The target is a DNA-binding transcriptional regulator of the MarR family, from Eubacteriales.

Target sequence: MTVAQFGVLEILYHKGDLRICDIIERTLSTGGNMTVVIDNLEKEGLVGRYSDPNDRRASLISITEKGKKLVEEIFPKHVENISEIFDVLSSEEKQSLIKLLKKVSGVEI

The binder is a helical miniprotein of 79 residues, which starts as: MSEEKRALVKRFIQIVGRYINNDSTMYSAIKLLGAYLSGDKEAAYATMKYIMDFDPDYMKNMSDEDMAEALRLAKELKQ

Predicted complex (target, then binder):
Amino acid sequence: MTVAQFGVLEILYHKGDLRICDIIERTLSTGGNMTVVIDNLEKEGLVGRYSDPNDRRASLISITEKGKKLVEEIFPKHVENISEIFDVLSSEEKQSLIKLLKKVSGVEI
Amino acid sequence: MSEEKRALVKRFIQIVGRYINNDSTMYSAIKLLGAYLSGDKEAAYATMKYIMDFDPDYMKNMSDEDMAEALRLAKELKQ
Repeated sequence: MTVAQFGVLEILYHKGDLRICDIIERTLSTGGNMTVVIDNLEKEGLVGRYSDPNDRRASLISITEKGKKLVEEIFPKHVENISEIFDVLSSEEKQSLIKLLKKVSGVEI
Repeated sequence: MSEEKRALVKRFIQIVGRYINNDSTMYSAIKLLGAYLSGDKEAAYATMKYIMDFDPDYMKNMSDEDMAEALRLAKELKQ
């Protein structure tokens, strides 16, 4: 599975059913061949496609149950790897770091 | 990277900074700040792609308004 394919699954998982044009506008990861990315995901049973009842020219793309299970399997493992980086910090130190990062980012004046 | 492009990255950092709240969002924010400081446009854009397309904690928590502006800034940076 490519980075672009996984990004489409993540977007559909969290945002619900979208038209191809909405996915294109939402994602930054595609090289510009979203039709191929979606066709491959559909072929693998990870997404489905149906006609938008409000616009017969448009199709809605939905994540399938198989696609949801795949997303739910991969991301928690990624979070565990990230959390290992921060294990040297106490909870209080993490809270302080979050506040400092917000300050440096320009959130708090 | 040009001053105009650095300003786009800084504005993006300000928007997503509102949503730093856990290990995952801290990691992304640190990477993006690093790209900003180094002036590395490609690293900044790669991190923006990660934030917008892959990080569920940003996806779940960002307002529609902030998401739309963050996407606009990233697309402008790539141009």

The site on the target is mostly helical. It takes in residues from Val3 to Lys15, a helix end and loop from Ile24 to Thr30, a surface from Phe75 to Phe86, and a stretch from Lys94 to Glu108 that mixes hydrophobic and charged side chains.

Every structure and binding effect described here is a computational prediction, not a measurement. All mutations are in the binder, and each mutant is built on and compared with the baseline, the best design so far.

## Mutant 1: Asp23Pro, Met67Trp

Asp23, in helix 2, hydrogen-bonds to target Ser83, rests against Phe86 and forms a salt bridge with Lys94. Met67, in helix 5, contacts target Lys15 and Arg26. If Asp23Pro and Met67Trp are introduced, predicted binding weakens, so the baseline stays.

Pro23 still meets target Ser83 and Phe86 but makes no polar bonds, and Trp67 only grazes target Arg26. That arginine also loses its hydrogen bond to binder Met52 and its salt bridge with binder Asp53. The missing polar interactions probably explain the decline.

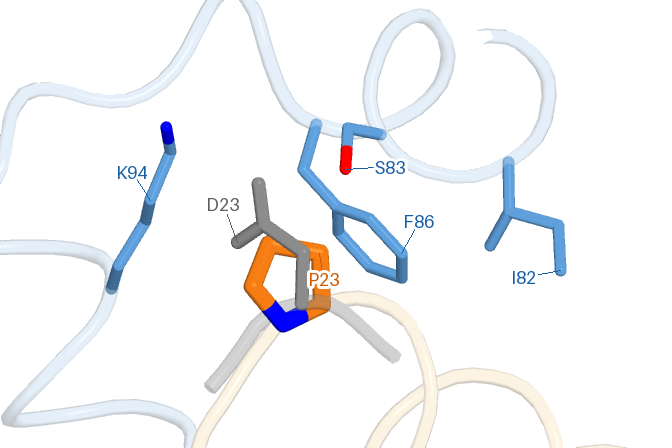
Asp23Pro, with the old side chain gray, the new one orange, and target Ile82, Ser83, Phe86 and Lys94 blue. Dashes in these pictures mark polar contacts in a single prediction; the text follows the consensus of the predictions, so the two can differ.

## Mutant 2: Gln14Phe, Lys60Pro

Gln14, in helix 1, lies against target Gly106, while Lys60, in helix 4, just reaches target His14. Our calculations indicate that Gln14Phe with Lys60Pro strongly disfavors complex formation.

The binder can no longer be placed reliably. The modest original contacts do not explain this, though proline may distort helix 4.

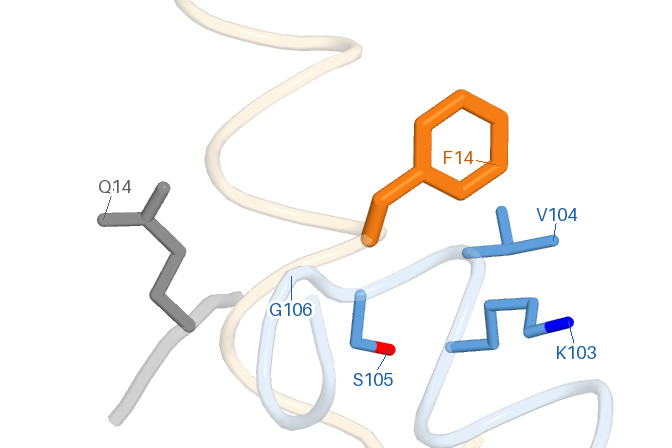
Gln14Phe, overlaid on the baseline pose, with target Lys103 to Gly106.

## Mutant 3: Asp23Gly, Tyr45Phe

Glycine replaces Asp23, the partner of target Ser83 and Lys94, and phenylalanine replaces Tyr45, which brushes target Leu28 from helix 3. This mutant's predicted affinity decreases sharply.

No dependable bound structure emerges. Glycine removes the charged side chain and may loosen helix 2, but the missing tyrosine hydroxyl could also matter.

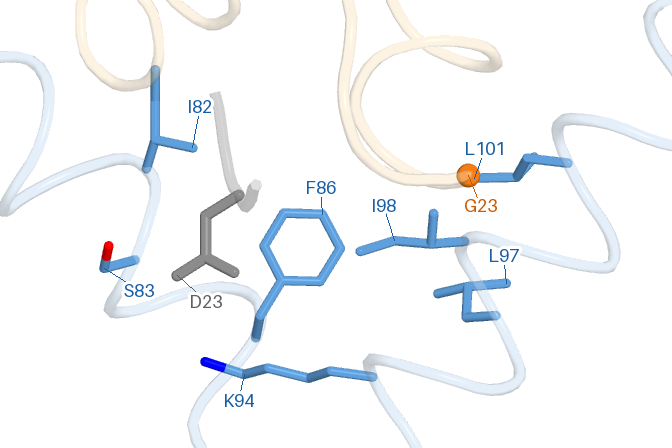
Asp23Gly, overlaid on the baseline pose, with target Ser83, Phe86 and Lys94.

## Mutant 4: Ile20Trp, Phe54Trp

Ile20, in a loop, contacts target Ile98, Leu101 and Lys102. Phe54, in helix 3, sits against target Val3, Phe6 and Gly7. Here tryptophan at both positions raises predicted binding, and the mutant becomes the baseline.

Trp20 covers target Leu101, Lys102 and Ser105, with a backbone hydrogen bond to Lys102. Trp54 stays against target Val3 and Phe6 and hydrogen-bonds to the Val3 backbone. Binder Asp55 also gains contact with target Phe75, while helix 1 loses some packing. Tryptophan offers a broad ring and a hydrogen-bond donor, which plausibly suit these patches, but neither mutation can be credited alone.

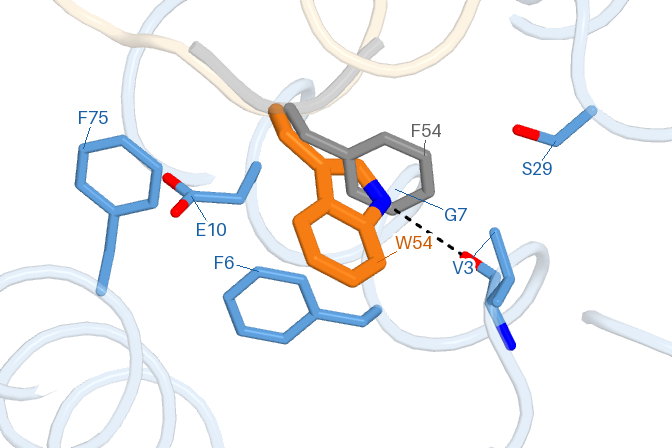
Phe54Trp with target Val3, Phe6, Gly7 and Phe75.

## Mutant 5: Leu71Ala, Lys75Arg

Both positions lie in helix 5. Leu71 contacts target Arg26 and Leu28, and Lys75 touches target Leu28 and hydrogen-bonds to the Glu25 backbone. For predicted binding, Leu71Ala with Lys75Arg is highly detrimental.

Ala71 hardly reaches the target, and Arg75 bonds instead to the backbone of target Ile24 and Thr27. Binder Tyr45 and Met52 lose hydrogen bonds in the same region. A smaller side chain beside a bulkier one may shift the fit around the target loop.

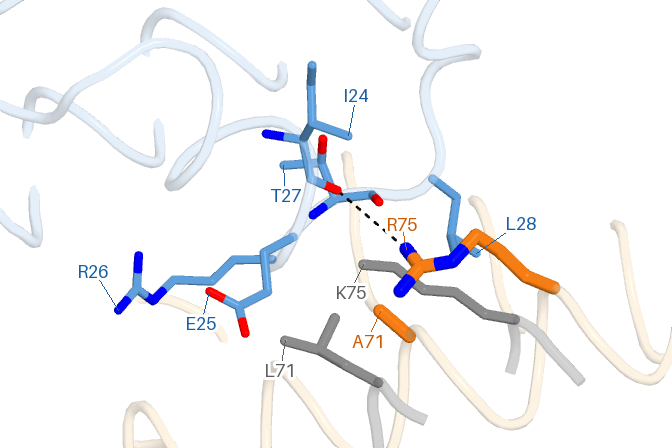
Lys75Arg and Leu71Ala with target Ile24 to Leu28.

## Mutant 6: Trp20Ala, Asp23Ala

Trp20 lies across target Leu101, Lys102 and Ser105, and Asp23 engages target Ser83, Phe86 and Lys94. If both become alanine, binding is predicted to weaken greatly.

The bound arrangement becomes uncertain. Methyl groups presumably replace neither the ring's surface nor the carboxylate's polar bonds.

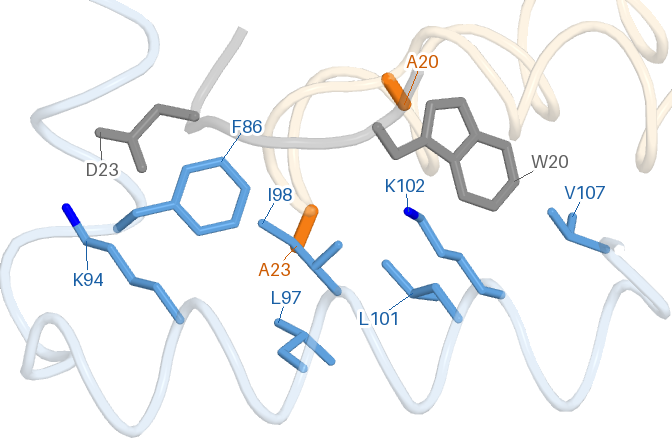
Trp20Ala and Asp23Ala, overlaid on the baseline pose, with target Phe86, Lys94, Leu101 and Lys102.

## Mutant 7: Met59His, Lys75Asn

Met59, in helix 4, fits against target Glu10, Ile11 and His14, while Lys75 reaches the backbone of target Glu25. Our calculations indicate that Met59His with Lys75Asn strongly disfavors the complex.

His59 retains only target Ile11. Asn75 loses the hydrogen bond and scarcely meets target Leu28, and binder Tyr45 and Met52 again lose their hydrogen bonds. The reach and flexibility of the original side chains appear useful here.

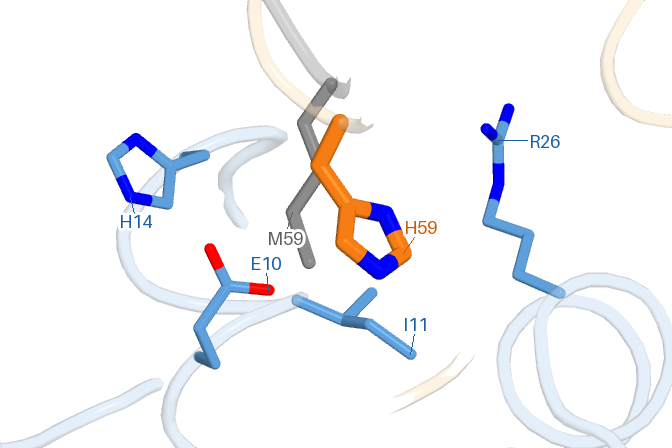
Met59His with target Glu10, Ile11, His14 and Arg26.

## Mutant 8: Ile13Thr, Lys49Arg

Ile13, in helix 1, now only skims target Ser105 and Val107, and Lys49, in helix 3, leans on target Leu28. With threonine and arginine in their respective places, computed affinity decreases steeply.

The modelled complex is too uncertain to read, and the old contacts offer little explanation. Threonine may weaken the binder's own helix 1.

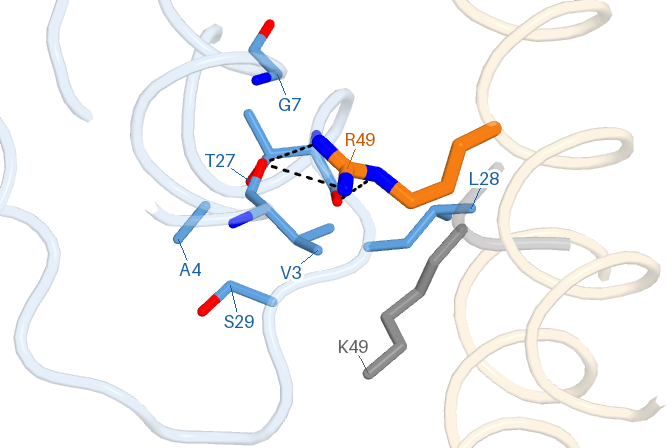
Lys49Arg with target Val3, Thr27, Leu28 and Ser29.

## Mutant 9: Gly17Met, Tyr45Arg

Gly17, in helix 1, lightly touches target Lys102 and Val107. In this baseline, Tyr45 hydrogen-bonds to the backbone of target Leu28. Here Gly17Met with Tyr45Arg greatly lowers predicted binding.

No trustworthy placement results. Methionine may crowd the space that glycine leaves open, and arginine may fail to reproduce the tyrosine's bond.

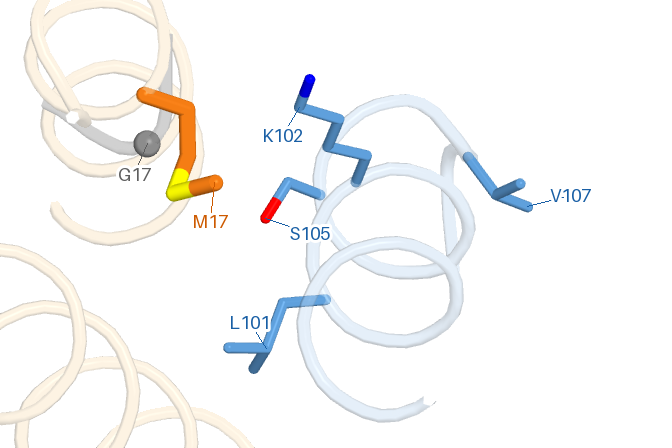
Gly17Met with target Leu101, Lys102, Ser105 and Val107.

## Mutant 10: Met26Phe, Ala29Phe

In helix 2, Met26 nestles among target Phe86, Lys94, Leu97 and Ile98, and Ala29 just meets target Leu101. For modelled binding, phenylalanine at both positions is severely detrimental.

The new contacts cannot be assigned. Although this patch is largely hydrophobic, it may lack room for the rigid rings.

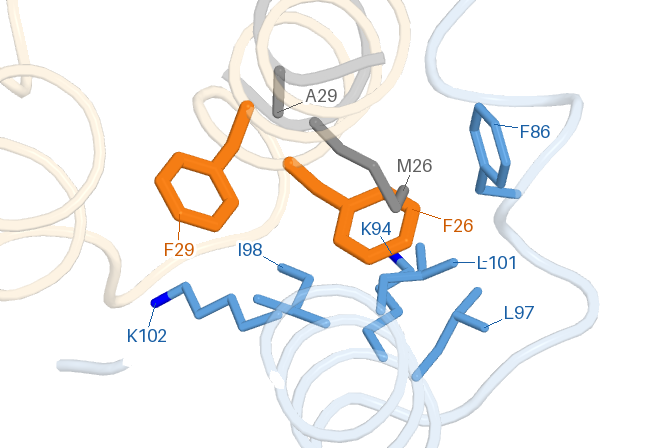
Met26Phe and Ala29Phe with target Phe86, Leu97, Ile98 and Leu101.

## Mutant 11: Arg18Asn, Lys49Glu

Arg18, in helix 1, forms a salt bridge with target Glu108, and Lys49 contacts target Leu28. If Arg18Asn and Lys49Glu are introduced, predicted binding improves. Both join the tryptophans in the new baseline.

Asn18 gives up the salt bridge and only brushes target Lys102, Val107 and Glu108. Glu49 still contacts target Leu28, while binder Tyr45 settles against target Leu28 and Thr30. That closer fit may help, as may the binder's reduced positive charge, but the mutated residues' own contacts do not explain the gain.

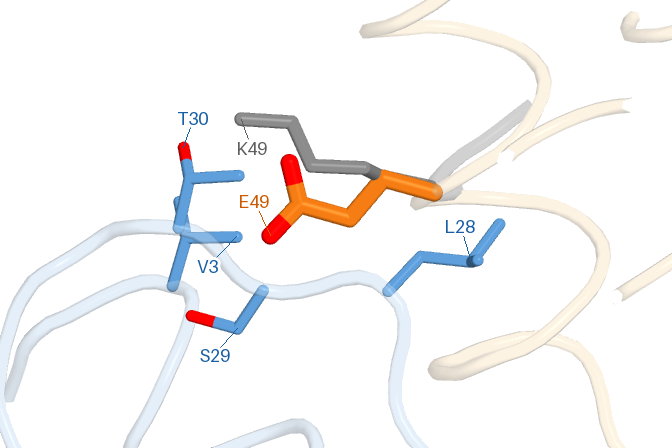
Lys49Glu with target Val3, Leu28, Ser29 and Thr30.

## Mutant 12: Met26Arg, Tyr50Lys

Met26 contacts target Phe86, Lys94, Leu97, Ile98 and Leu101. Tyr50, in helix 3, rests on target Phe75 and His78 and hydrogen-bonds to the histidine. Our calculations indicate that Met26Arg with Tyr50Lys heavily disfavors association.

The binder has no well-defined position. A likely cause is the cost of burying positive charges against mostly nonpolar surfaces.

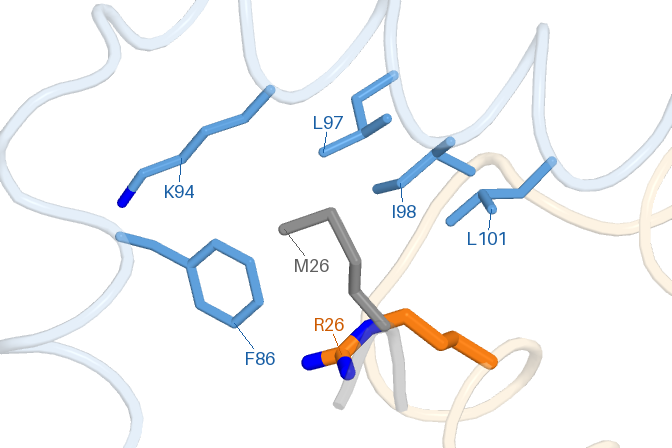
Met26Arg, overlaid on the baseline pose, with target Phe86, Lys94, Leu97 and Ile98.

## Mutant 13: Trp20Met, Tyr27Val

Methionine replaces Trp20, which covers target Leu101, Lys102 and Ser105. Valine replaces Tyr27, which meets target Ile82 from helix 2. The mutant's expected affinity decreases by a wide margin.

Its interface is unresolved. Both mutations remove aromatic surface, which may leave the target's helices poorly covered.

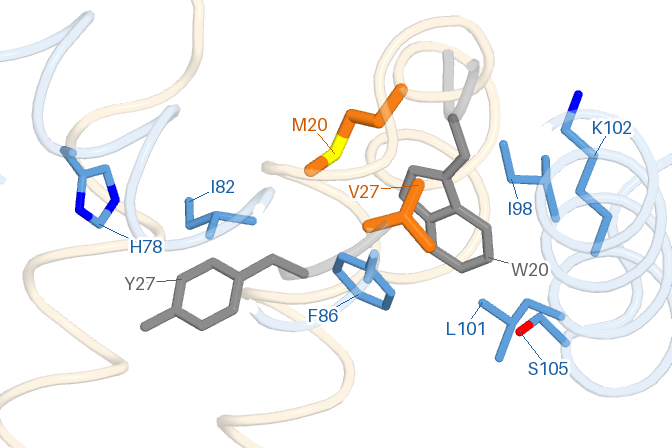
Trp20Met and Tyr27Val, overlaid on the baseline pose, with target Ile82, Leu101, Lys102 and Ser105.

## Mutant 14: Asp23Trp, Trp54Gln

Asp23 bonds to target Ser83 and Lys94, and Trp54 engages target Val3 and Phe6. Here Asp23Trp with Trp54Gln lowers computed binding drastically.

No reliable geometry is found. Tryptophan cannot form the salt bridge and glutamine lacks an aromatic face, so separate parts of the interface probably suffer together.

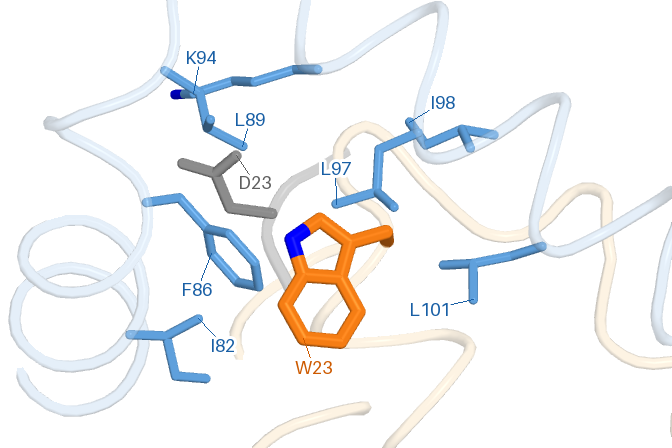
Asp23Trp, overlaid on the baseline pose, with target Ile82, Phe86 and Lys94.

## Mutant 15: Asn18Phe, Pro56Phe

Asn18 makes only glancing contact with target Lys102, Val107 and Glu108. Pro56, in helix 4, sits against target His14 and Phe75. For predicted binding, changing both to phenylalanine is strongly detrimental.

How this mutant would sit is unclear. A large ring at position 56 may disrupt a compact contact or the start of helix 4.

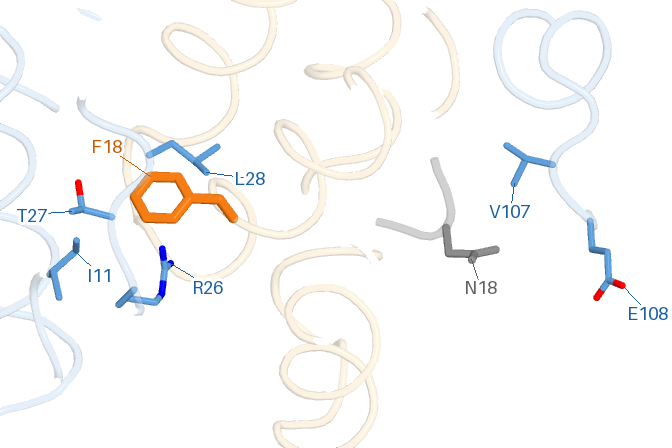
Asn18Phe, overlaid on the baseline pose, with target residues including Val107 and Glu108.

## Mutant 16: Lys10His, Gly17Leu

In helix 1, Lys10 grazes target Ser105, and Gly17 lies just within reach of target Lys102 and Val107. If Lys10His and Gly17Leu are introduced, modelled binding weakens severely.

The complex cannot be modelled with confidence. As with Gly17Met, crowding is plausible, though neither glycine replacement is tested alone.

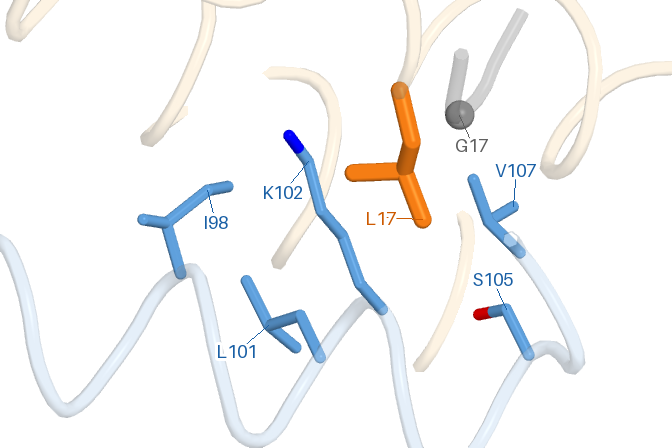
Gly17Leu with target Leu101, Lys102, Ser105 and Val107.

## Mutant 17: Met59Tyr, Lys78Gln

Met59 contacts target Glu10, Ile11 and His14, and Lys78, in helix 5, touches target Thr30. Our calculations indicate that Met59Tyr with Lys78Gln strongly disfavors complex formation.

There is no dependable interface to inspect. Tyrosine, like histidine earlier, may be too rigid for the methionine's space, although Lys78Gln could contribute.

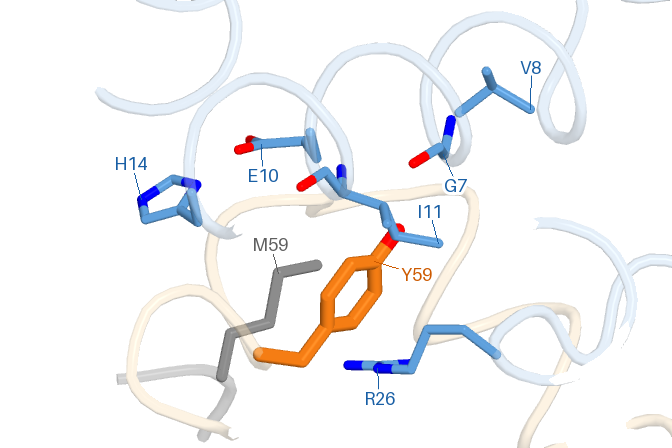
Met59Tyr, overlaid on the baseline pose, with target Glu10, Ile11 and His14.

## Mutant 18: Trp54Phe, Lys75Ile

Trp54 hydrogen-bonds to the backbone of target Val3, and Lys75 to that of target Glu25. With phenylalanine restored at 54 and isoleucine at 75, predicted affinity decreases greatly.

The binder's placement is uncertain. Neither new side chain can donate a hydrogen bond, which may explain the loss. Since the starting design accommodates Phe54, suspicion falls more on Ile75 or the combination.

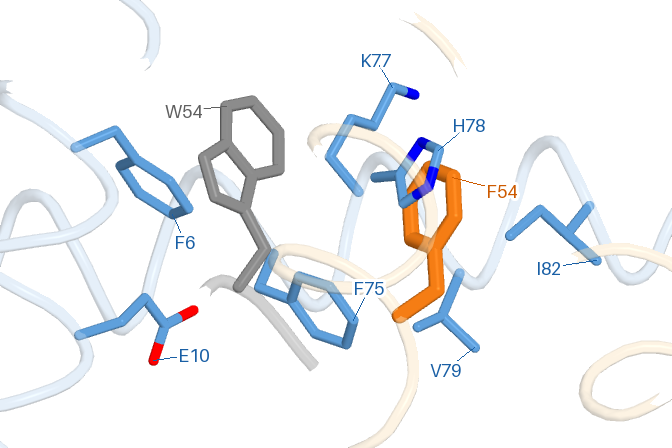
Trp54Phe, overlaid on the baseline pose, with target Phe6, Glu10, Phe75 and His78.

## What the target wants

The best design overall is mutant 11, which carries Arg18Asn, Ile20Trp, Lys49Glu and Phe54Trp. It is predicted to bind better than the start, and its interface is modelled with confidence.

Final sequence: MSEEKRALVKRFIQIVGNYWNNDSTMYSAIKLLGAYLSGDKEAAYATMEYIMDWDPDYMKNMSDEDMAEALRLAKELKQ

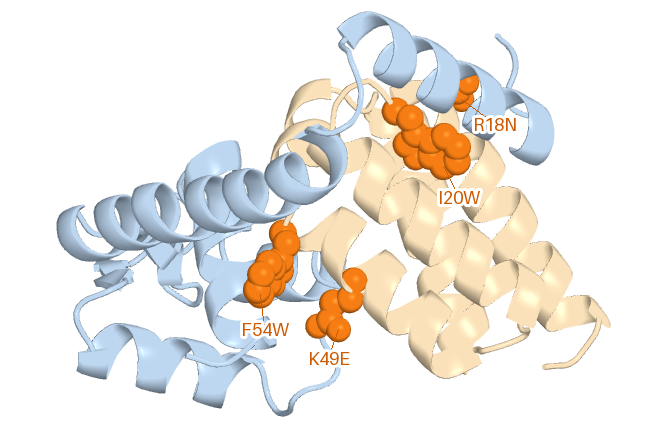
The final complex, with the target pale blue, the binder pale orange and the side chains that differ from the start as orange spheres.

Because the mutations come in pairs, preferences at single positions are inferences. The predictions favor tryptophan at binder positions 20 and 54, the first over target Leu101, Lys102 and Ser105, the second against target Val3 and Phe6. They favor flexible methionines at binder positions 26 and 59, and an aspartate at 23 to pair with target Ser83 and Lys94. Binder Tyr27, Tyr50 and Pro56 supply ring surfaces against the target helix bearing Phe75, His78 and Ile82.

Around target Leu28, the favored binder keeps Tyr45 and Lys75 for hydrogen bonds to the target backbone and Leu71 for hydrophobic contact. Binder Asp53, never varied, adds a salt bridge to target Arg26. Binder Glu49 together with Asn18 is preferred to the original basic pair.

The predictions argue against bulk at binder positions 17 and 56, rings at 26 or 59, positive charge at 26 or 50, and replacements that give up the polar bonds of Asp23, Tyr45 or Lys75.